Student: The target is a PEBP-like protein from leotiomyceta, possibly just one domain of it: MPAQAVSTALAALEEDPSKALGLSFAKNANIQPGQFIPRADALSAPTLSLPTSTTSPSQTYLVICLDLDPPFASFPFAGPINHWLQSAFRLSPPSSSSPSSANNNLITTDPFIINYFRPGPPPGAGPHRYLFLLYEQPENFDVKDHAPKDGKEVGVLPRIRWDLEGWERRVGVGGVVAANWFRSK

The starting binder is this nanobody: QVQLVESGGGLVQAGGSLRLSCAASGRNFVIITMGWFRQAPGKERDIVAAIDRKTGDTYYADSVKGRFTISRDNAKNTVYLQMNSLKPEDTAVYYCNAIYVDLVLDKLKQSWGQGTQVTVSS

Co-folded model of the target and the binder:
Amino acid sequence: MPAQAVSTALAALEEDPSKALGLSFAKNANIQPGQFIPRADALSAPTLSLPTSTTSPSQTYLVICLDLDPPFASFPFAGPINHWLQSAFRLSPPSSSSPSSANNNLITTDPFIINYFRPGPPPGAGPHRYLFLLYEQPENFDVKDHAPKDGKEVGVLPRIRWDLEGWERRVGVGGVVAANWFRSK
Amino acid sequence: QVQLVESGGGLVQAGGSLRLSCAASGRNFVIITMGWFRQAPGKERDIVAAIDRKTGDTYYADSVKGRFTISRDNAKNTVYLQMNSLKPEDTAVYYCNAIYVDLVLDKLKQSWGQGTQVTVSS
């Protein structure tokens, strides 16, 4: 059974795609839910933006990226694989008069908790779904309690069969506030 | 690298049974899933059945549900495919598949066996 947050986020995106989390890569701006992105275009983490303006400009966010389909979409029993976990995203400082999408961009200076892994379905697999979930960061969250103590990149084994529900409870996040996804191979 | 060795293929009459085995060997790996794929002449390689090493959860292609059973022996890193009520359309080369973590490279890897022929005569 997929985690509740995954099922809920996918259903909400199907109902109203206009509320998708903003995702962009250098060659692929404003990614739409379900869009195909070649792995070569997703080598580094995407830029993120809020889908709507907020009245809480000091709010910070956590992001998680999950591969939902490893090793194969018909048999995703190695999934979800955690491809990214990073904290302290906040609205970038305004430098223009517009509250437009330029003011909705999210930036962070925190170290990774789980460093970004590019898409990597096995040879011969079809595309996998890469889901991005955005959460409001709890007030008591401190990246030093969650990031690798030695600063080393996170290996593949801790990412496999990621226990999203367990993580949500341990950190104390609420529901997902925005999501988006793309297919890649 | 993980090496996979299949056995148990052969020629059988329609309605008959066969049992395939596949053993994984090597060093410094953690098996995540194992399974069986098949490829008939001129066709793509298709998944038949798979099993999660840790939980024992299984998957079956619709064409084999109720006739084939996948099982595991974790102590031997081995999976089995019991194939009952075989039909001529089950004729194919059957390949063992493993998805594993290579602990030296710290990477998720895939390995295939060389395949074992199953022929179901009508």

How does it sit?

Tutor: Every structure here is computed, and each verdict on binding rests on a predicted score for the interface, not on a measurement. Numbering runs sequentially along each chain, without an antibody scheme.

The site is mostly loops. The target's Phe72, Phe75 and Phe77 lie against the binder's framework and CDR residues, while the binder's Asp52 forms a salt bridge with target Arg161. CDR3 covers the target's Pro71 and Gly155 to Leu157, and hydrogen-bonds to the backbone of its Val156 and Pro123.

Student: What happens when the binder's threonine 33, in CDR1, goes to alanine?

Tutor: The mutant is about level by the score, so the start remains the working design. Threonine packs on target Phe75, and alanine reaches both Phe75 and Phe77. Elsewhere, binder Gln110 loses its hydrogen bond to Pro123, so gains and losses may cancel.

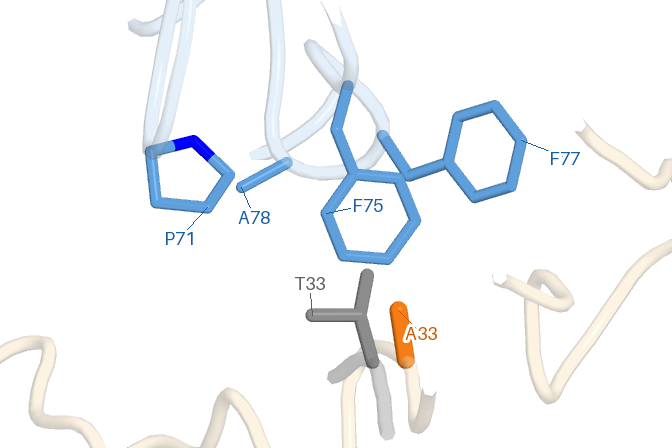
Threonine 33 to alanine near target Phe75 and Phe77, with the old side chain gray, the new one orange and target residues blue. Only one of the repeated predictions is pictured each time, with dashes for its possible hydrogen bonds; the discussion ignores those that don't recur across predictions.

Student: And aspartate 52 to tyrosine with aspartate 57 to tyrosine, both in CDR2?

Tutor: The prediction hardly changes, and neither edit is kept. Tyr52 still packs on target Phe77 and trades the Arg161 salt bridge for packing and a hydrogen bond, which may compensate. Tyr57 loses hold of Phe77. The pose also shifts, so the edits are hard to judge separately.

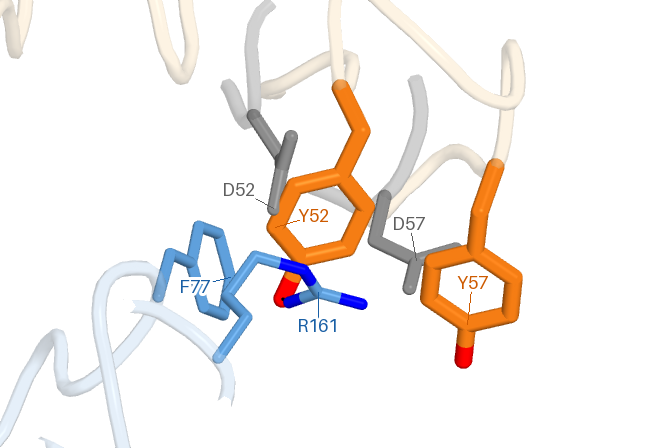
Aspartates 52 and 57 to tyrosine, with target Phe77 and Arg161.

Student: What about alanine 50 to isoleucine, in the same loop?

Tutor: It is a tie by the score, and alanine stays. The larger side chain keeps target Phe75 and adds Phe77, but binder Asp52 loses its packing on Phe77. One contact seems simply to replace another.

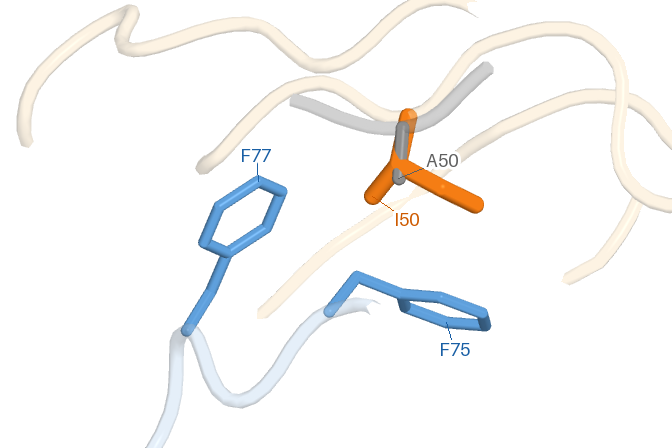
Alanine 50 to isoleucine, with target Phe75 and Phe77.

Student: How does valine 101 to tyrosine do, in CDR3?

Tutor: That mutant comes out behind in the prediction. Tyrosine touches target Val156 and Leu157 as valine does, but binder Ile32 loses Ile160 and binder Ile99 loses Phe72. The ring may be too bulky to let the surrounding residues settle.

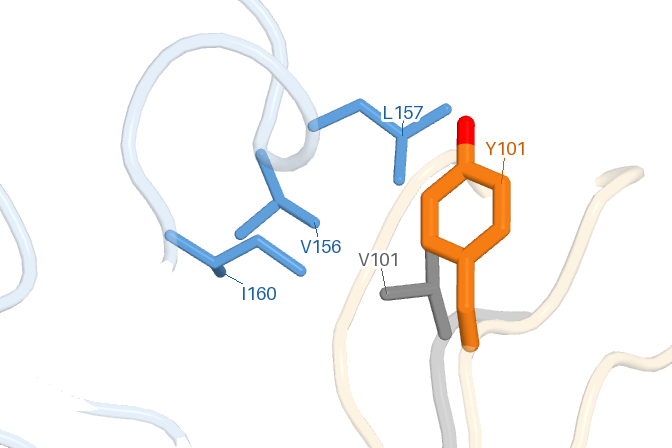
Valine 101 to tyrosine, with target Val156, Leu157 and Ile160.

Student: Suppose isoleucine 99 goes to leucine and aspartate 106 to tyrosine, both in CDR3.

Tutor: The result is a far poorer predicted binder. Ile99 normally rests on target Pro71 and Phe72, while Asp106 packs on Gly155 and hydrogen-bonds to the Val156 backbone. The mutant cannot be placed reliably, so there are no new contacts to read, and this pair cannot tell us which edit is responsible.

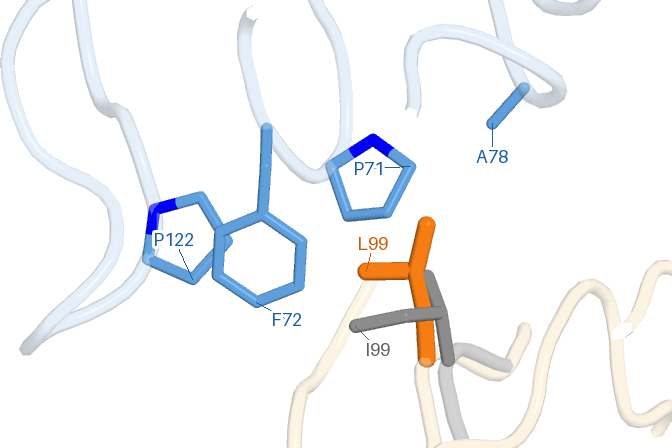
Isoleucine 99 to leucine, with target Pro71, Phe72, Ala78 and Pro122.

Student: What does tyrosine 59 to serine do, in CDR2?

Tutor: It makes little difference by the score and is not adopted. Tyrosine lies against target Ser74 and Phe75, whereas serine touches Phe77. The aromatic ring appears dispensable here.

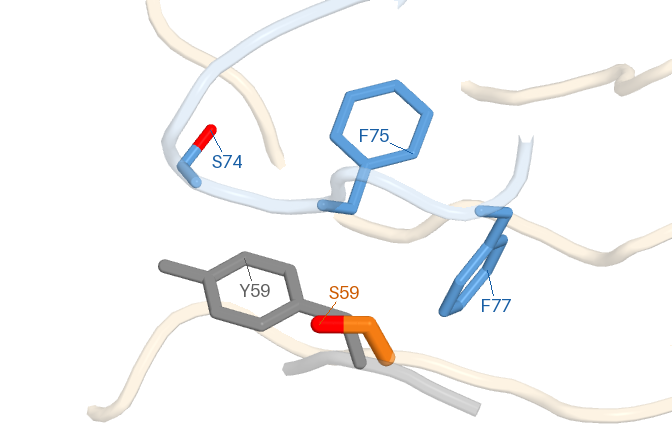
Tyrosine 59 to serine, with target Ser74, Phe75 and Phe77.

Student: And aspartate 106 to serine?

Tutor: This mutant is superior by the score and becomes the working design. Residue 106 stops packing on target Gly155, and its hydrogen bond with Val156 now runs backbone to backbone. A small side chain may let the main chains meet. Binder Ile32 also loses Ile160, though, so the contacts only partly explain the gain.

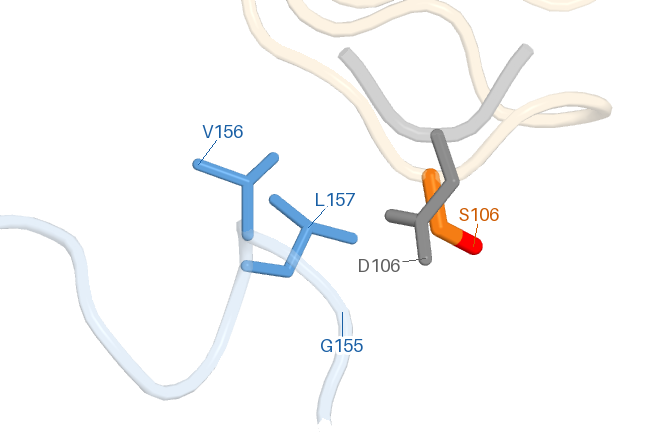
Aspartate 106 to serine, with target Gly155, Val156 and Leu157.

Student: From there, what about lysine 54 to tyrosine in CDR2, plus leucine 103 to methionine in CDR3?

Tutor: Together they fall far behind in the prediction. Lys54 only grazes target Arg161, and Leu103 just brushes Leu157, yet the mutant has no trustworthy pose. Such faint contacts don't explain the drop, and either edit or both could cause it.

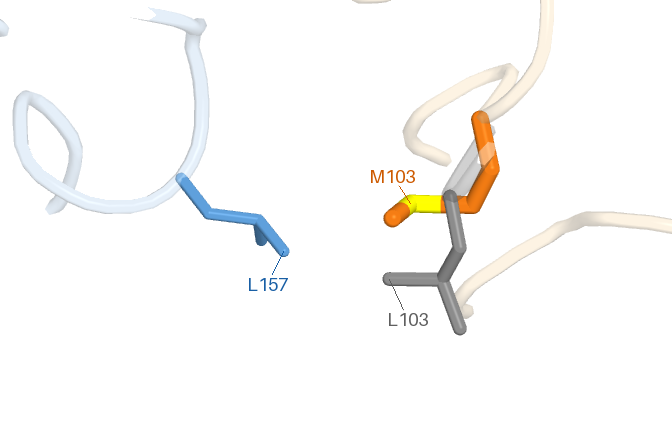
Leucine 103 to methionine, with target Leu157.

Student: How about isoleucine 31 to leucine, in CDR1?

Tutor: It is greatly inferior by the score. Neither side chain makes lasting contact with the target, although binder Ser106 swaps its main-chain hydrogen bond for another to the Val156 backbone. Isoleucine's branching close to the main chain might help shape CDR1, but that is a guess.

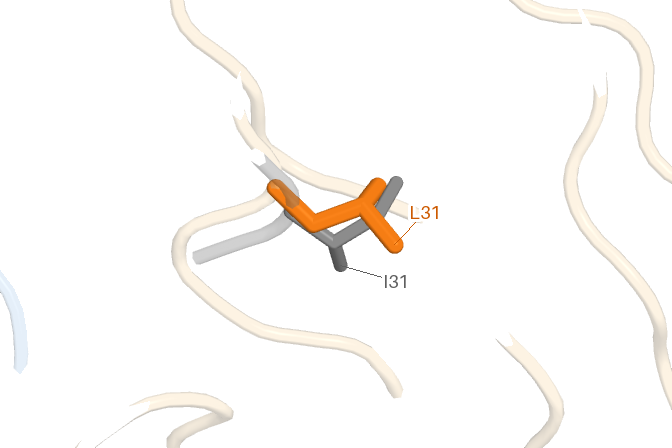
Isoleucine 31 to leucine, with no target residue close enough to be drawn.

Student: What comes of arginine 53 to methionine in CDR2, with leucine 108 to phenylalanine in CDR3?

Tutor: A better predicted binder, so both edits join Ser106 in the working design. Leu108 scarcely reaches the target's Ile81, Val156 and Ile160, while Phe108 packs against them all, as suits a large ring on a hydrophobic patch. Residue 53 has no steady target contact either way, but binder Lys54 now packs on Arg161. Ser106 still bonds to the Val156 backbone, though no longer through its own main chain. Filling the patch is a tempting explanation, but neither edit is tested alone.

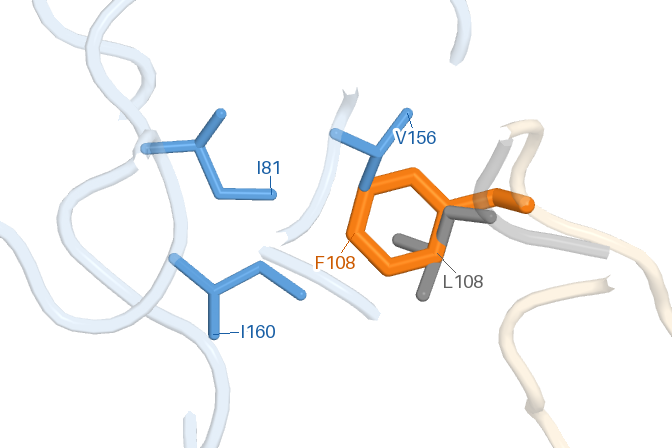
Leucine 108 to phenylalanine, with target Ile81, Val156 and Ile160.

Student: And serine 106 to tyrosine on that design?

Tutor: It comes out far behind in the prediction. Serine hydrogen-bonds to the target's Val156 backbone, whereas tyrosine leaves no dependable pose. There is probably too little room for a ring beside that loop. Tyr106 may therefore be enough to explain the earlier result with Leu99, which leaves leucine's own effect unknown.

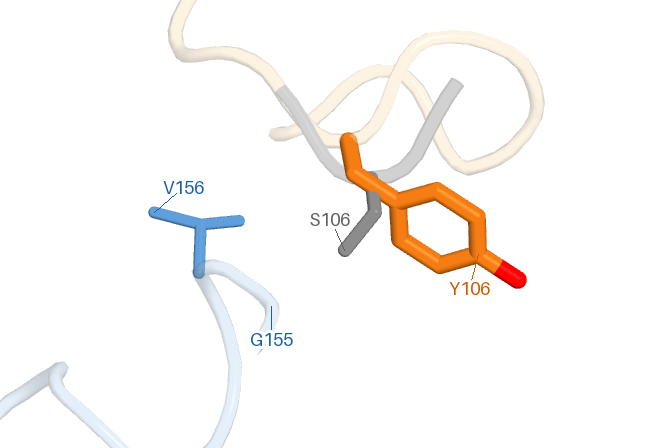
Serine 106 to tyrosine, with target Gly155 and Val156.

Student: What about aspartate 52 to isoleucine?

Tutor: By the score, it is much inferior. Isoleucine packs on target Phe77 and Arg161 but cannot form the salt bridge. The pose shifts, binder Asp57 pairs with Arg161 instead, and binder Thr33 comes off Pro71. Since the earlier Tyr52 mutant holds level with a hydrogen bond to Arg161, this position seems to need a polar partner for the arginine, though not necessarily a charged one.

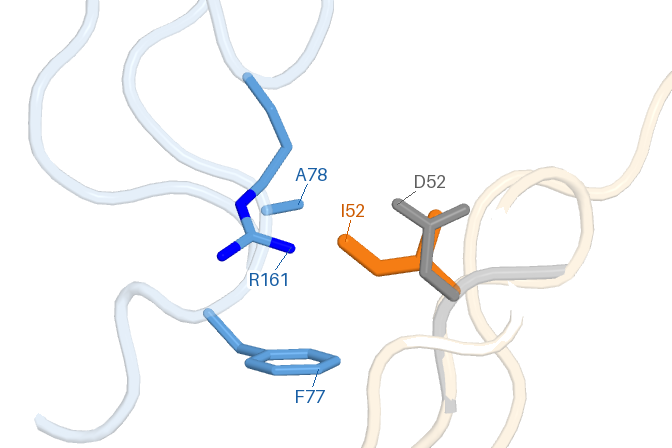
Aspartate 52 to isoleucine, with target Phe77, Ala78 and Arg161, and the old binder laid onto the new pose.

Student: And isoleucine 99 to proline?

Tutor: That gives a much poorer predicted binder. In the working design, Ile99 spans target Pro71, Phe72 and Pro122. Proline keeps only Pro71, and binder Phe108 loses Ile81. Its shorter reach and constrained backbone probably both disturb the packing of CDR3.

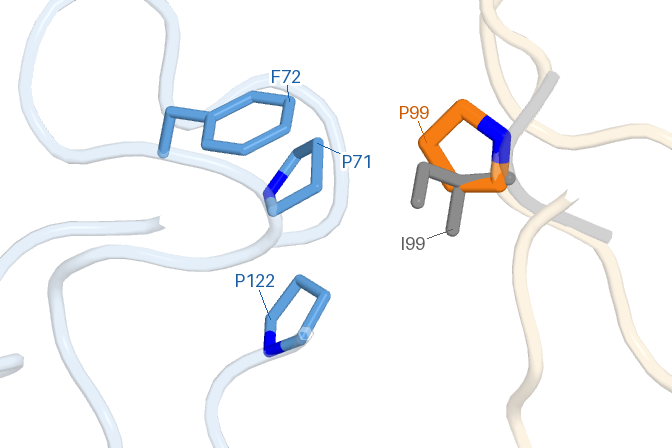
Isoleucine 99 to proline, with target Pro71, Phe72 and Pro122.

Student: How does asparagine 97 to proline fare, at the base of CDR3?

Tutor: It is inferior by the score. Asparagine's light touch on target Phe72 disappears, and binder Gln110 loses its hydrogen bond to Pro123. Proline has no backbone amide hydrogen to donate, so it may unsettle the foot of the loop.

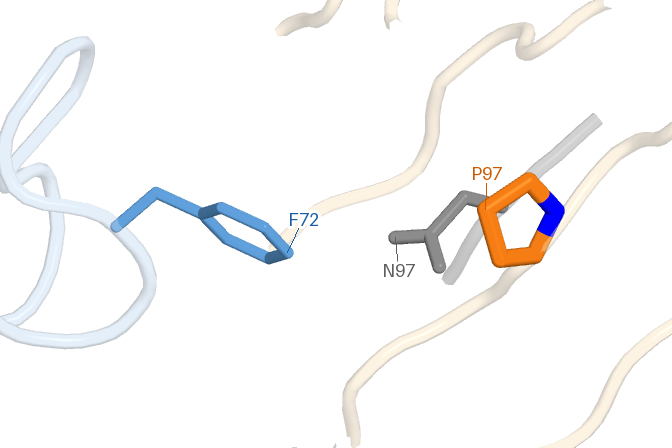
Asparagine 97 to proline, with target Phe72.

Student: What about aspartate 57 to tyrosine by itself?

Tutor: The mutant trails far behind in the prediction. Both side chains pack on target Phe77, but binder Lys54 moves off Arg161, losing packing along with a close approach of like charges. Perhaps the aspartate helps offset those positive charges. Yet Tyr57 is tolerated alongside Tyr52 in the starting design, so any such role depends on the neighbours and pose.

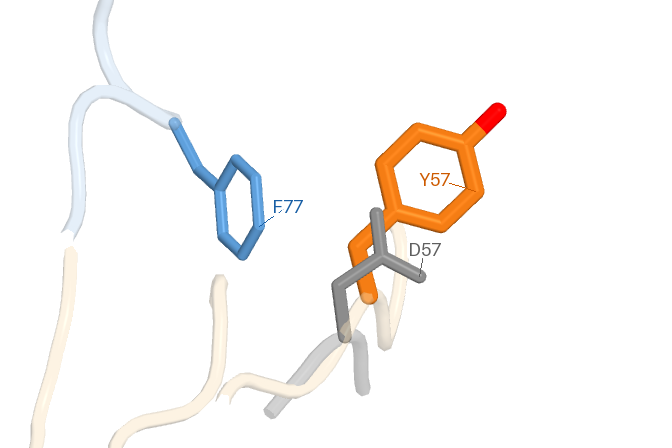
Aspartate 57 to tyrosine, with target Phe77.

Student: And isoleucine 32 to lysine, in CDR1?

Tutor: It is a far poorer predicted binder. Isoleucine packs on target Ala78, and with lysine no convincing pose emerges. A positive charge is likely unwelcome on a nonpolar surface so near Arg161.

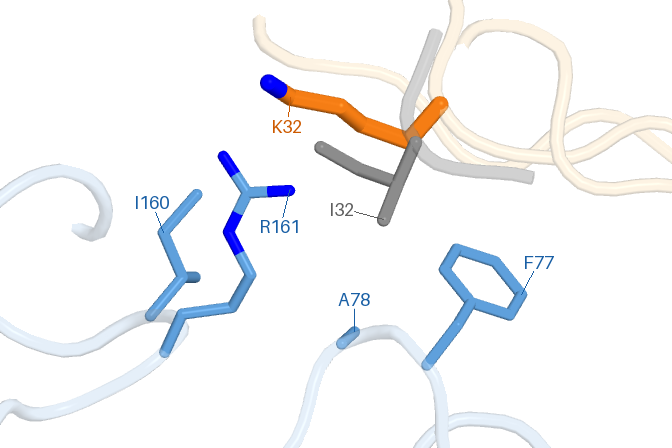
Isoleucine 32 to lysine, with target Phe77, Ala78, Ile160 and Arg161.

Student: What if serine 106 goes back to aspartate?

Tutor: It comes out ahead in the prediction and is kept. Aspartate preserves a hydrogen bond to the target's Val156 backbone and restores packing on Gly155. This reverses the earlier preference, but Met53 and Phe108 are now present, and serine's main-chain bond is already gone. Which small polar residue suits this spot apparently depends on its surroundings.

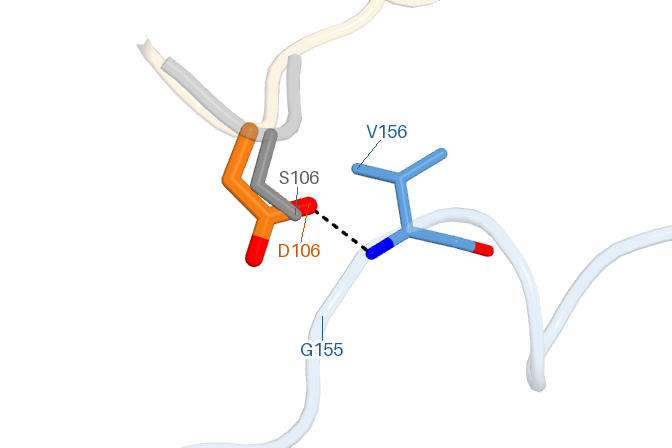
Serine 106 to aspartate, with target Gly155 and Val156.

Student: Which design is best overall?

Tutor: That last mutant, which is far superior to the start by the score and has a confidently predicted interface. Its only net edits are arginine 53 to methionine and leucine 108 to phenylalanine: QVQLVESGGGLVQAGGSLRLSCAASGRNFVIITMGWFRQAPGKERDIVAAIDMKTGDTYYADSVKGRFTISRDNAKNTVYLQMNSLKPEDTAVYYCNAIYVDLVLDKFKQSWGQGTQVTVSS

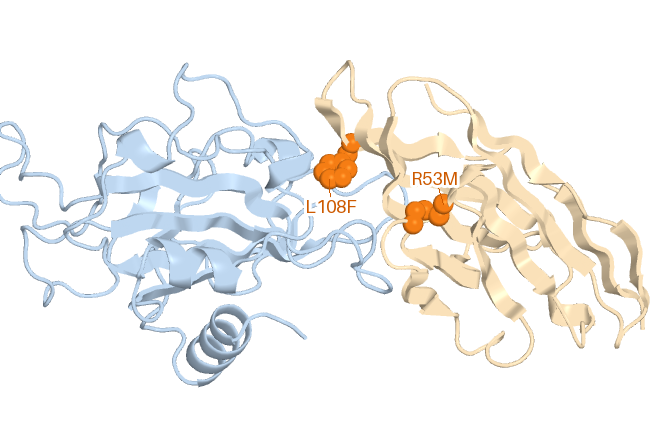
The final complex, with the target pale blue, the binder pale orange and the side chains that differ from the start as orange spheres.

Student: So what does this target want from a binder?

Tutor: The predictions favor hydrophobic packing with a few well-placed polar groups. The binder's Ile32 suits target Ala78 and Ile160, its Ile99 suits the surface around Pro71 and Pro122, and its compact Val101 suits Val156 and Leu157. Phe108, favored together with Met53, covers the target's Ile81, Val156 and Ile160.

Binder position 52 does best with a polar partner for Arg161. Position 106 needs a small polar residue that bonds to the Val156 backbone, preferably aspartate in the final setting. Around the target's phenylalanines, the binder's Phe37 and Ile47 provide packing, while positions 33, 50 and 59 each tolerate the replacement tried.

The predictions argue against tyrosine at binder positions 101 and 106, proline at 97 and 99, lysine at 32, isoleucine at 52, and tyrosine alone at 57. They also favor keeping Ile31, even though it makes no steady contact with the target.